# Shaping a two-helix binder for a Bacillales monooxygenase

The target is an antibiotic biosynthesis monooxygenase from Bacillales: MHIIHAHIHVKEEKRDAFLEEVKPLITGSQAEEGNITYRLYEDTEAPNQFVMLEEWVDQKAIDIHNETEHFKNFGKKAKDYFKQAPEVKVFAVTEQ

The starting binder is a 66-residue miniprotein: MSLTVEDVERIFEEFQREVREAMRRVEETGSEEAIEEAQRLTQAWYALFFELYALLDALEEEERQQ

The site has a helical side and a strand side. The target's helices present Q59, D63, N66 and E67, followed by F71 and a lysine-rich stretch from K72 to K79. Beyond the loop residue F82, its strands contribute P86 through A92, along with H2. The binder lays two helices across this surface: helix 1 mainly faces Q59 to E67 and H2, while helix 2 runs from V90 over F71 to the lysines.

All the structures and binding effects here come from computation, not from measurement. Each round mutates the parent, meaning the best design so far, and is judged against it.

## Helix 2 beside the target's K79 and P86

What happens with E to D at position 51, on the binder's helix 2? Computed binding stays about the same, and the parent is kept. E51 rests against the target's K79 and forms a salt bridge with it. Aspartate offers the same charge on a shorter arm, but this variant has no reliable modelled pose, so whether the bridge survives is unknown.

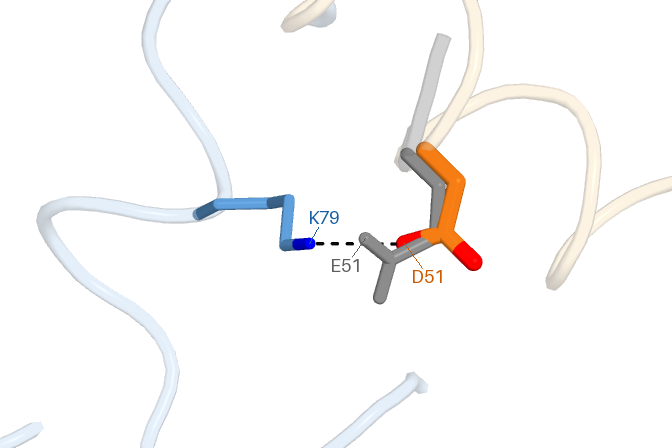
E to D at binder position 51 beside the target's K79, with the old side chain in gray, the new one in orange and target residues in blue. These views use one predicted model apiece and draw its polar contacts as dashes; some don't hold up in repeat predictions, and the text doesn't count them.

How about Q to V at position 43, earlier in the same helix? The variant is predicted to bind worse and is dropped. Q43 hydrogen bonds to the target backbone at P86 and V88 and lies against E87. Valine's side chain cannot make hydrogen bonds, which is a likely reason, although the variant's placement is too uncertain to confirm it.

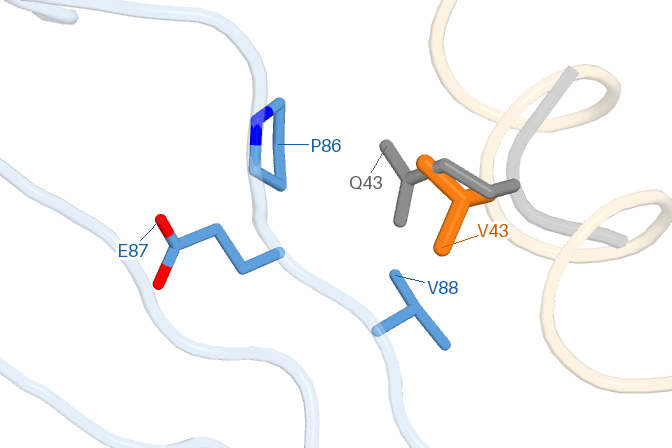
Q to V at binder position 43, with the target's P86, E87 and V88.

## Helix 2 along the target's helices

What does Y to M at position 53 do? Computed binding goes up sharply, and this design becomes the parent. The tyrosine sits against the target's K72 and K76; methionine keeps both and also reaches G75. Glycine has no side chain and so leaves a hollow on a helix surface. A slim, flexible methionine may settle between the lysine stalks and into that hollow more easily than a rigid ring.

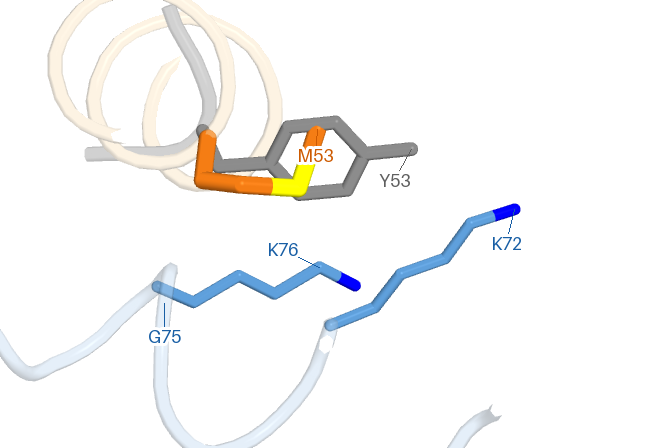
Y to M at binder position 53, with the target's K72, G75 and K76.

And next door, A to P at position 54? This mutation is predicted to be advantageous and is carried forward. Alanine leans on the target's K79, whereas proline only grazes K76 and K79. Elsewhere, the binder's Y46 gains a hydrogen bond and packing with target N66, and its M23 meets A92, while its F49 and M53 lose touch with K72. Proline usually strains or bends a helix, so the gain may come from a small reseating of the binder.

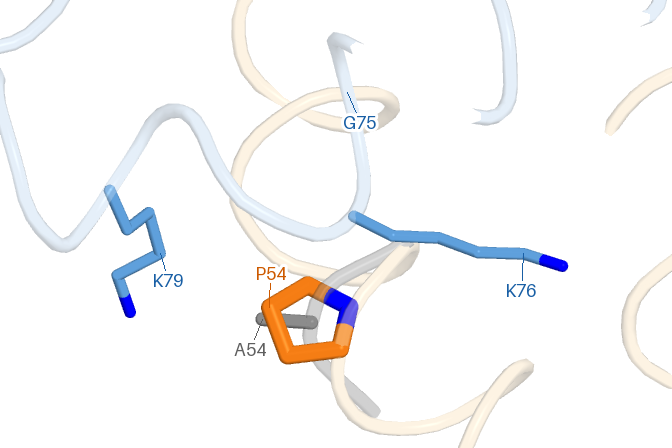
A to P at binder position 54, with the target's G75, K76 and K79.

Where does W to F at position 45 lead? It gives a better predicted binder, which takes over as parent. Tryptophan touches the target's N66 and F71, and phenylalanine only N66. The binder's F49 and M53 regain target K72, though F49 gives up G75 and binder Q16 loses a hydrogen bond to the backbone of D63. With contacts both won and lost, the cause is unclear; the smaller ring may let its neighbors sit more comfortably.

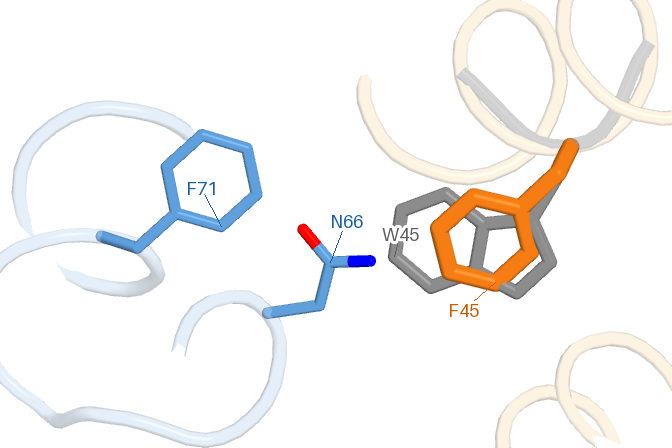
W to F at binder position 45, with the target's N66 and F71.

## The F50 pocket and the face of helix 1

What comes of combining V to N at position 19, R to F at position 20 and F to L at position 50? Computed binding falls steeply, and none of the three is kept. The binder's F50 fills a pocket lined by the target's F71, F74, G75, A78, F82 and P86, of which leucine reaches only F82 and P86. F20 still lies on target Q59 but cannot make arginine's salt bridge to D63. Position 19 just brushes Q59 either way. The underfilled pocket and the missing bridge are both plausible causes, and this round cannot separate them.

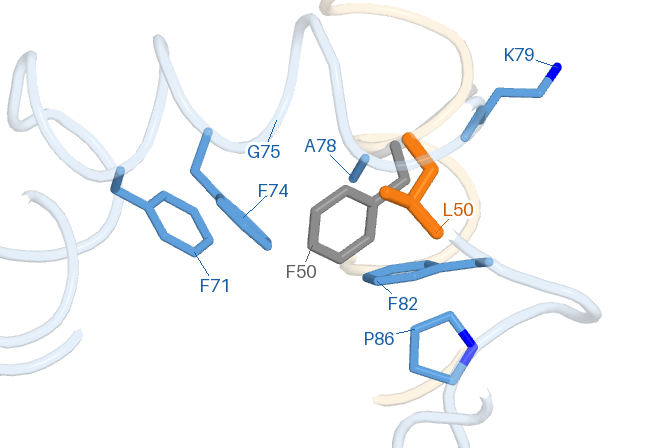
F to L at binder position 50, with target residues including F71, F74, A78, F82 and P86.

What about Q to N at position 16, in the middle of helix 1? It is predicted to be tolerated, with no clear gain, so the parent stands. The shorter amide still rests on the target's D63 and hydrogen bonds to N66 and E67. It adds a hydrogen bond to the D63 backbone, and the binder's R20 now packs against D63 too. Either amide seems to suit this polar patch.

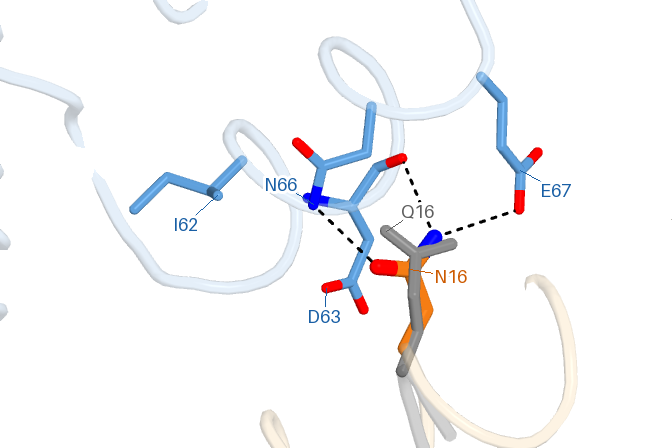
Q to N at binder position 16, with the target's I62, D63, N66 and E67.

How does M to S at position 23 fare? Computed binding goes down, and methionine stays. M23 stretches across the target's H2, Q59, V90 and A92, linking the helical and strand sides of the site. Serine reaches only Q59, probably leaving a gap over the nonpolar V90 and A92.

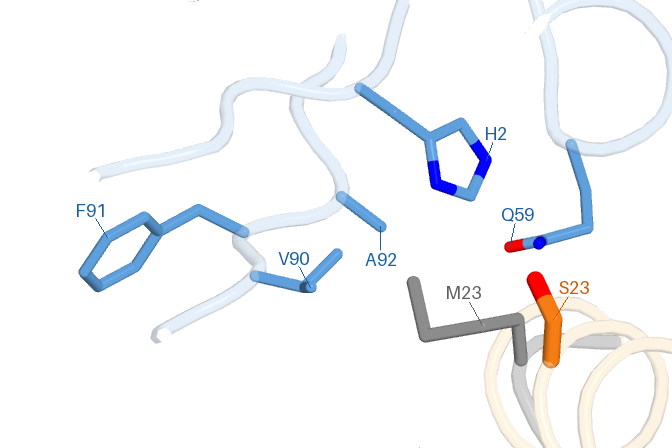
M to S at binder position 23, with the target's H2, Q59, V90, F91 and A92.

What follows from Q to R at position 16, R to E at position 20 and D to E at position 57? The trio is predicted to be highly damaging and is discarded. R16 forms a salt bridge with the target's D63 but lacks glutamine's hydrogen bonds to N66 and E67. E20 loses the packing on Q59 and puts a negative charge beside D63, where an attractive one had been. Position 57 stays against target K76. Repulsion and lost hydrogen bonds could each contribute, and the new bridge evidently does not make up the difference.

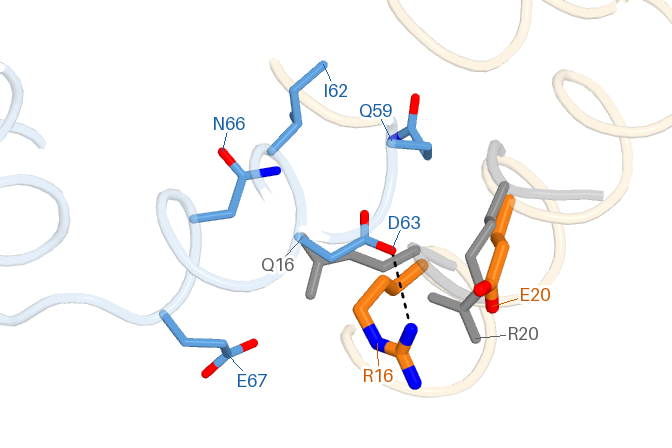
Q to R at binder position 16 and R to E at position 20, with the target's Q59, D63, N66 and E67.

## Helix 2 from the strand edge to the lysines

What is the effect of Q to I at position 39, near the start of helix 2? The design is predicted to bind much worse and is set aside. Q39 hydrogen bonds to the target backbone at V88 and V90 and lies along K89; isoleucine makes no lasting contact. The binder's M23 also slips off V90, and its Q43 loses the bond to P86. An exposed strand edge offers backbone groups that need polar partners, which a hydrocarbon cannot supply.

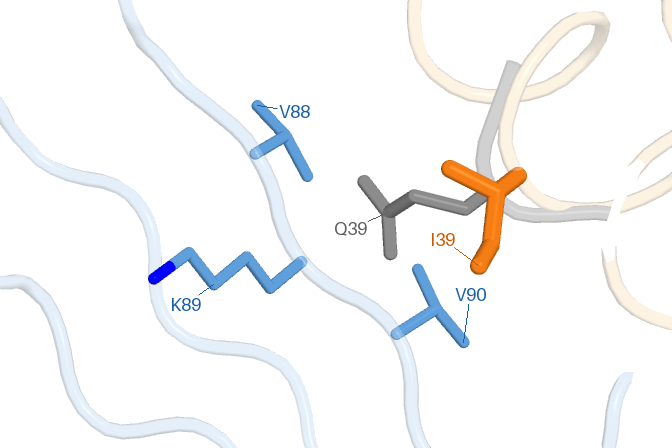
Q to I at binder position 39, with the target's V88, K89 and V90.

And Q to F at position 39? This too is a far poorer predicted binder, so glutamine remains. The ring finds no stable hold on the target, and a hydrogen bond gained between binder Q16 and the backbone of target D63 does not rescue it. Two differently shaped nonpolar residues giving the same result point to the glutamine's backbone hydrogen bonds as what matters.

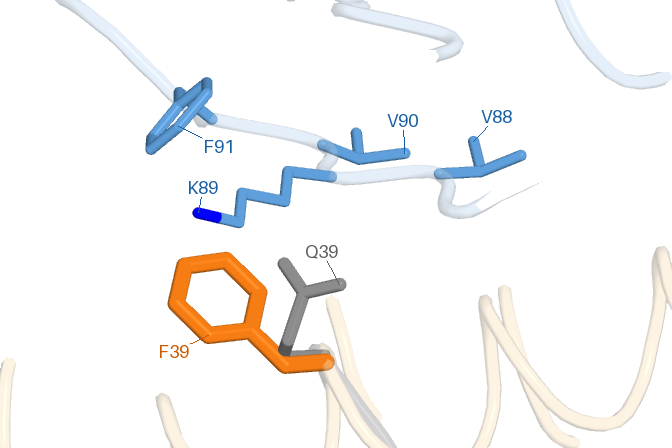
Q to F at binder position 39, with the target strand from V88 to F91.

What does a charge reversal, E to K at position 51, bring? Computed binding hardly moves, and the parent is unchanged. The salt bridge to the target's K79 disappears, and the new lysine has no steady partner. Exposed salt bridges are often worth little because water solvates both charges well, and that may be the case here.

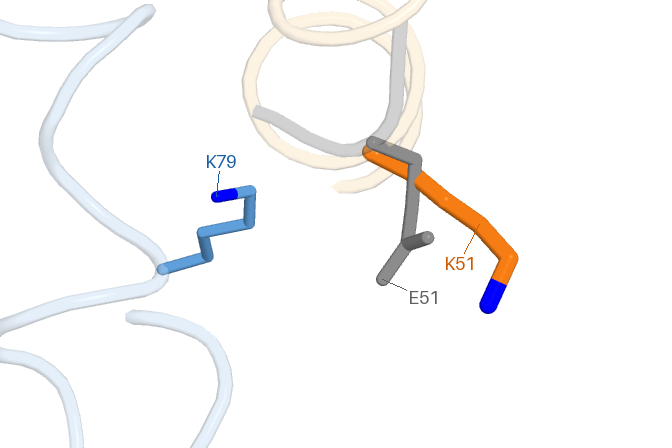
E to K at binder position 51, with the target's K79.

How does the binder take Y to L at position 46, F to Y at position 49 and F to D at position 50? Computed binding drops a long way, and the set is rejected. In the parent, Y46 hydrogen bonds to the target's N66 and covers F71 and V88, F49 lies on F71 and K72, and F50 fills its pocket. The variant cannot be placed reliably, so its contacts are unknown. A charged aspartate facing a nonpolar pocket is a natural suspect, but all three rings around target F71 change at once.

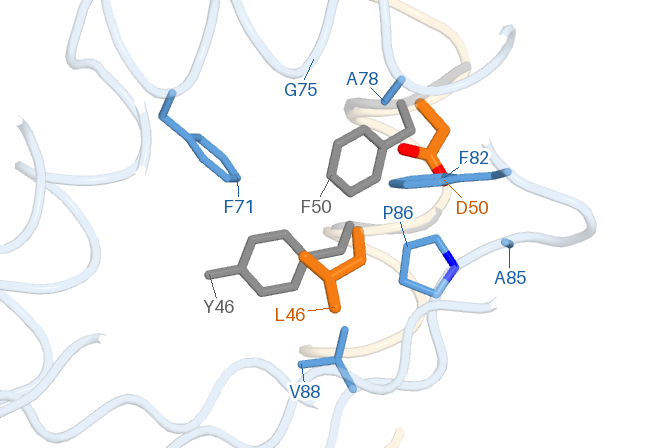
F to D at binder position 50 and Y to L at position 46, laid onto the parent's pose, with target residues including F71, A78, F82, P86 and V88.

## Around the target's H2, V90 and K79

What happens with E to D at position 27, toward the end of helix 1? The variant is predicted to bind about as well as the parent, which stays in place. Both acids hydrogen bond to the target's H2, so the histidine seems able to pair with a carboxylate at either length.

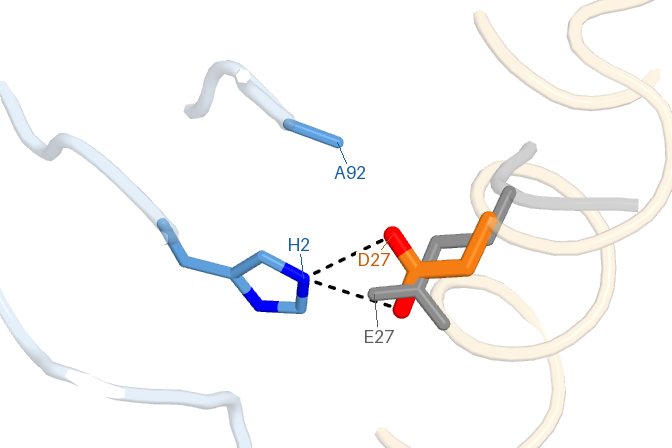
E to D at binder position 27, with the target's H2 and A92.

And A to V at position 38, on helix 2? The mutation is predicted to be damaging and is not retained. Both residues only skim the target's V90, so the contacts do not account for the loss. Valine's branched side chain is less at home in a helix than alanine's, which might play a part.

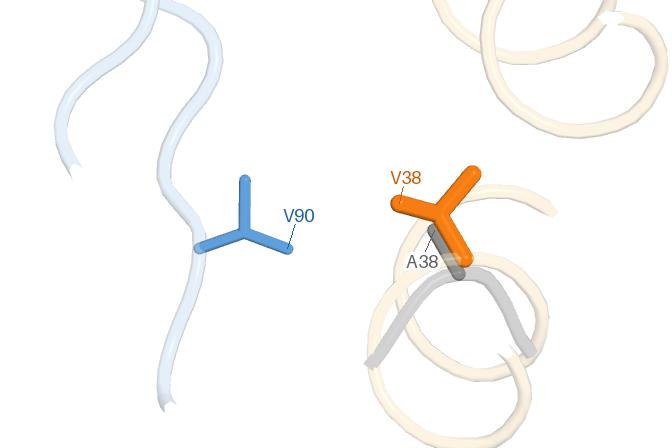
A to V at binder position 38, with the target's V90.

What about removing a side chain, with E to G at position 51? This is predicted to be tolerated, without displacing the parent. The bridge to the target's K79 is lost, binder M53 lets go of K72, and binder Q16 picks up a hydrogen bond to the backbone of D63. With aspartate, lysine and glycine all about level with glutamate, position 51 appears to contribute little.

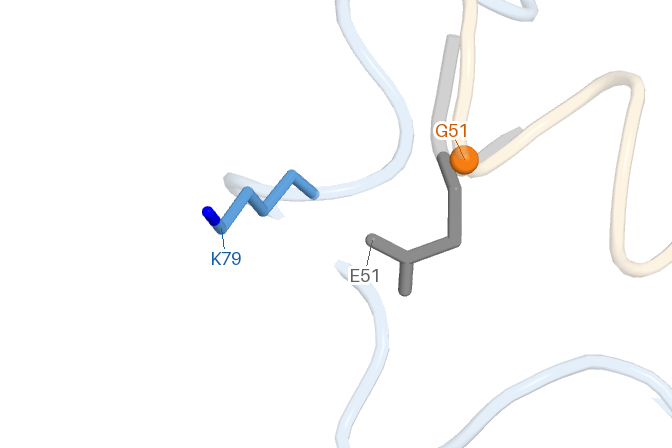
E to G at binder position 51, with the target's K79.

## The polar patch and the anchors of helix 2

What results from F to I at position 12, E to R at position 13 and Q to N at position 16? Computed binding goes up, and all three enter the new parent. Neither F12 nor E13 holds the target steadily; I12 now brushes the target's N66 and E67, and R13 brushes E67. N16 repeats its earlier pattern, including the bond to the D63 backbone, while binder R20 and L56 gain packing on target D63 and K76, respectively. Since N16 alone makes little difference, the gain probably involves position 12 or 13, perhaps together with it. A positive charge near the acidic E67 is one plausible benefit.

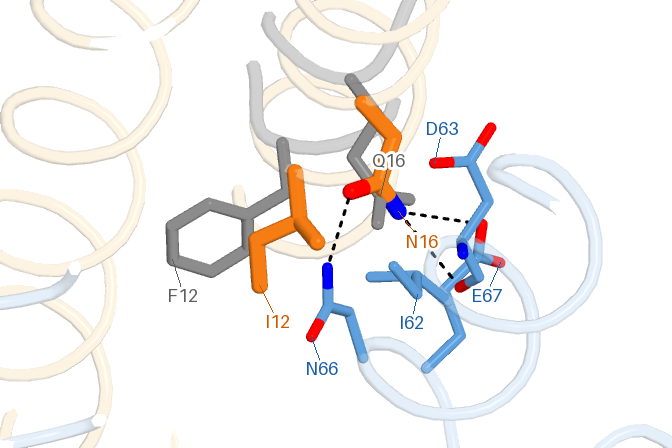
Q to N at binder position 16 and F to I at position 12, with the target's I62, D63, N66 and E67.

What about Q to S at position 39, Q to V at position 43 and F to Q at position 50? The combination is predicted to bind far worse, so the parent is kept. It removes both glutamines that bond to the target backbone at P86, V88 and V90, and replaces the pocket's ring with a polar amide. No trustworthy pose emerges. V43 is already unfavorable alone, but the share of the other two mutations is unknown.

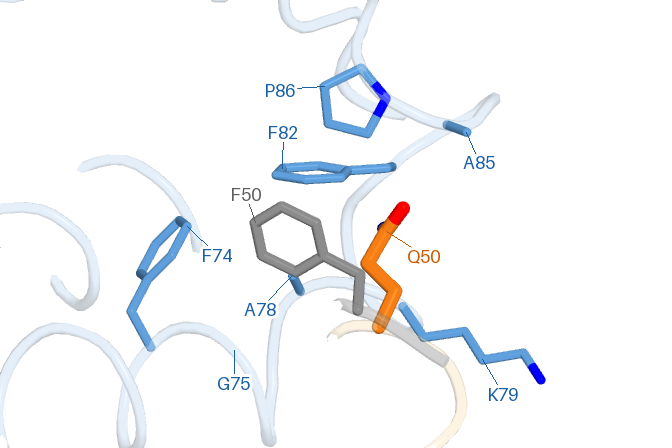
F to Q at binder position 50, with target residues including F74, G75, A78, F82 and P86.

## What the target asks of a binder

The best design carries I12, R13, N16, F45, M53 and P54. It is predicted to bind far better than the starting binder, with a confidently modelled interface.

Its sequence is: MSLTVEDVERIIREFNREVREAMRRVEETGSEEAIEEAQRLTQAFYALFFELMPLLDALEEEERQQ

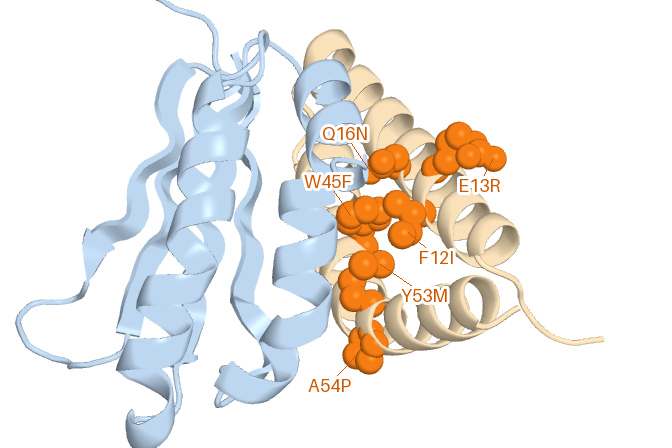
The whole final complex, with the target in pale blue, the binder in pale orange and the side chains that differ from the start as orange spheres.

Along the target's strand edge, the predictions favor glutamines at binder positions 39 and 43, bonding to the backbone of P86, V88 and V90. Nonpolar replacements are best avoided there. Nearby, they prefer a long nonpolar side chain at 23, as methionine provides, and alanine over valine at 38.

Around the target's F71, they favor keeping the binder's Y46, F49 and pocket-filling F50, though these change only in combinations. Single mutations support phenylalanine over tryptophan at 45 and, most strongly, methionine at 53, over target G75. Proline at 54 also helps, perhaps only in this particular helix.

Facing the target's acidic D63 and E67, the favored pattern is an amide at binder position 16 and arginine at 20, with I12 and R13 supported as part of a group. An acid at 20 looks risky. The rim is more forgiving: either acid serves at 27, and the salt bridge from 51 to target K79 appears dispensable.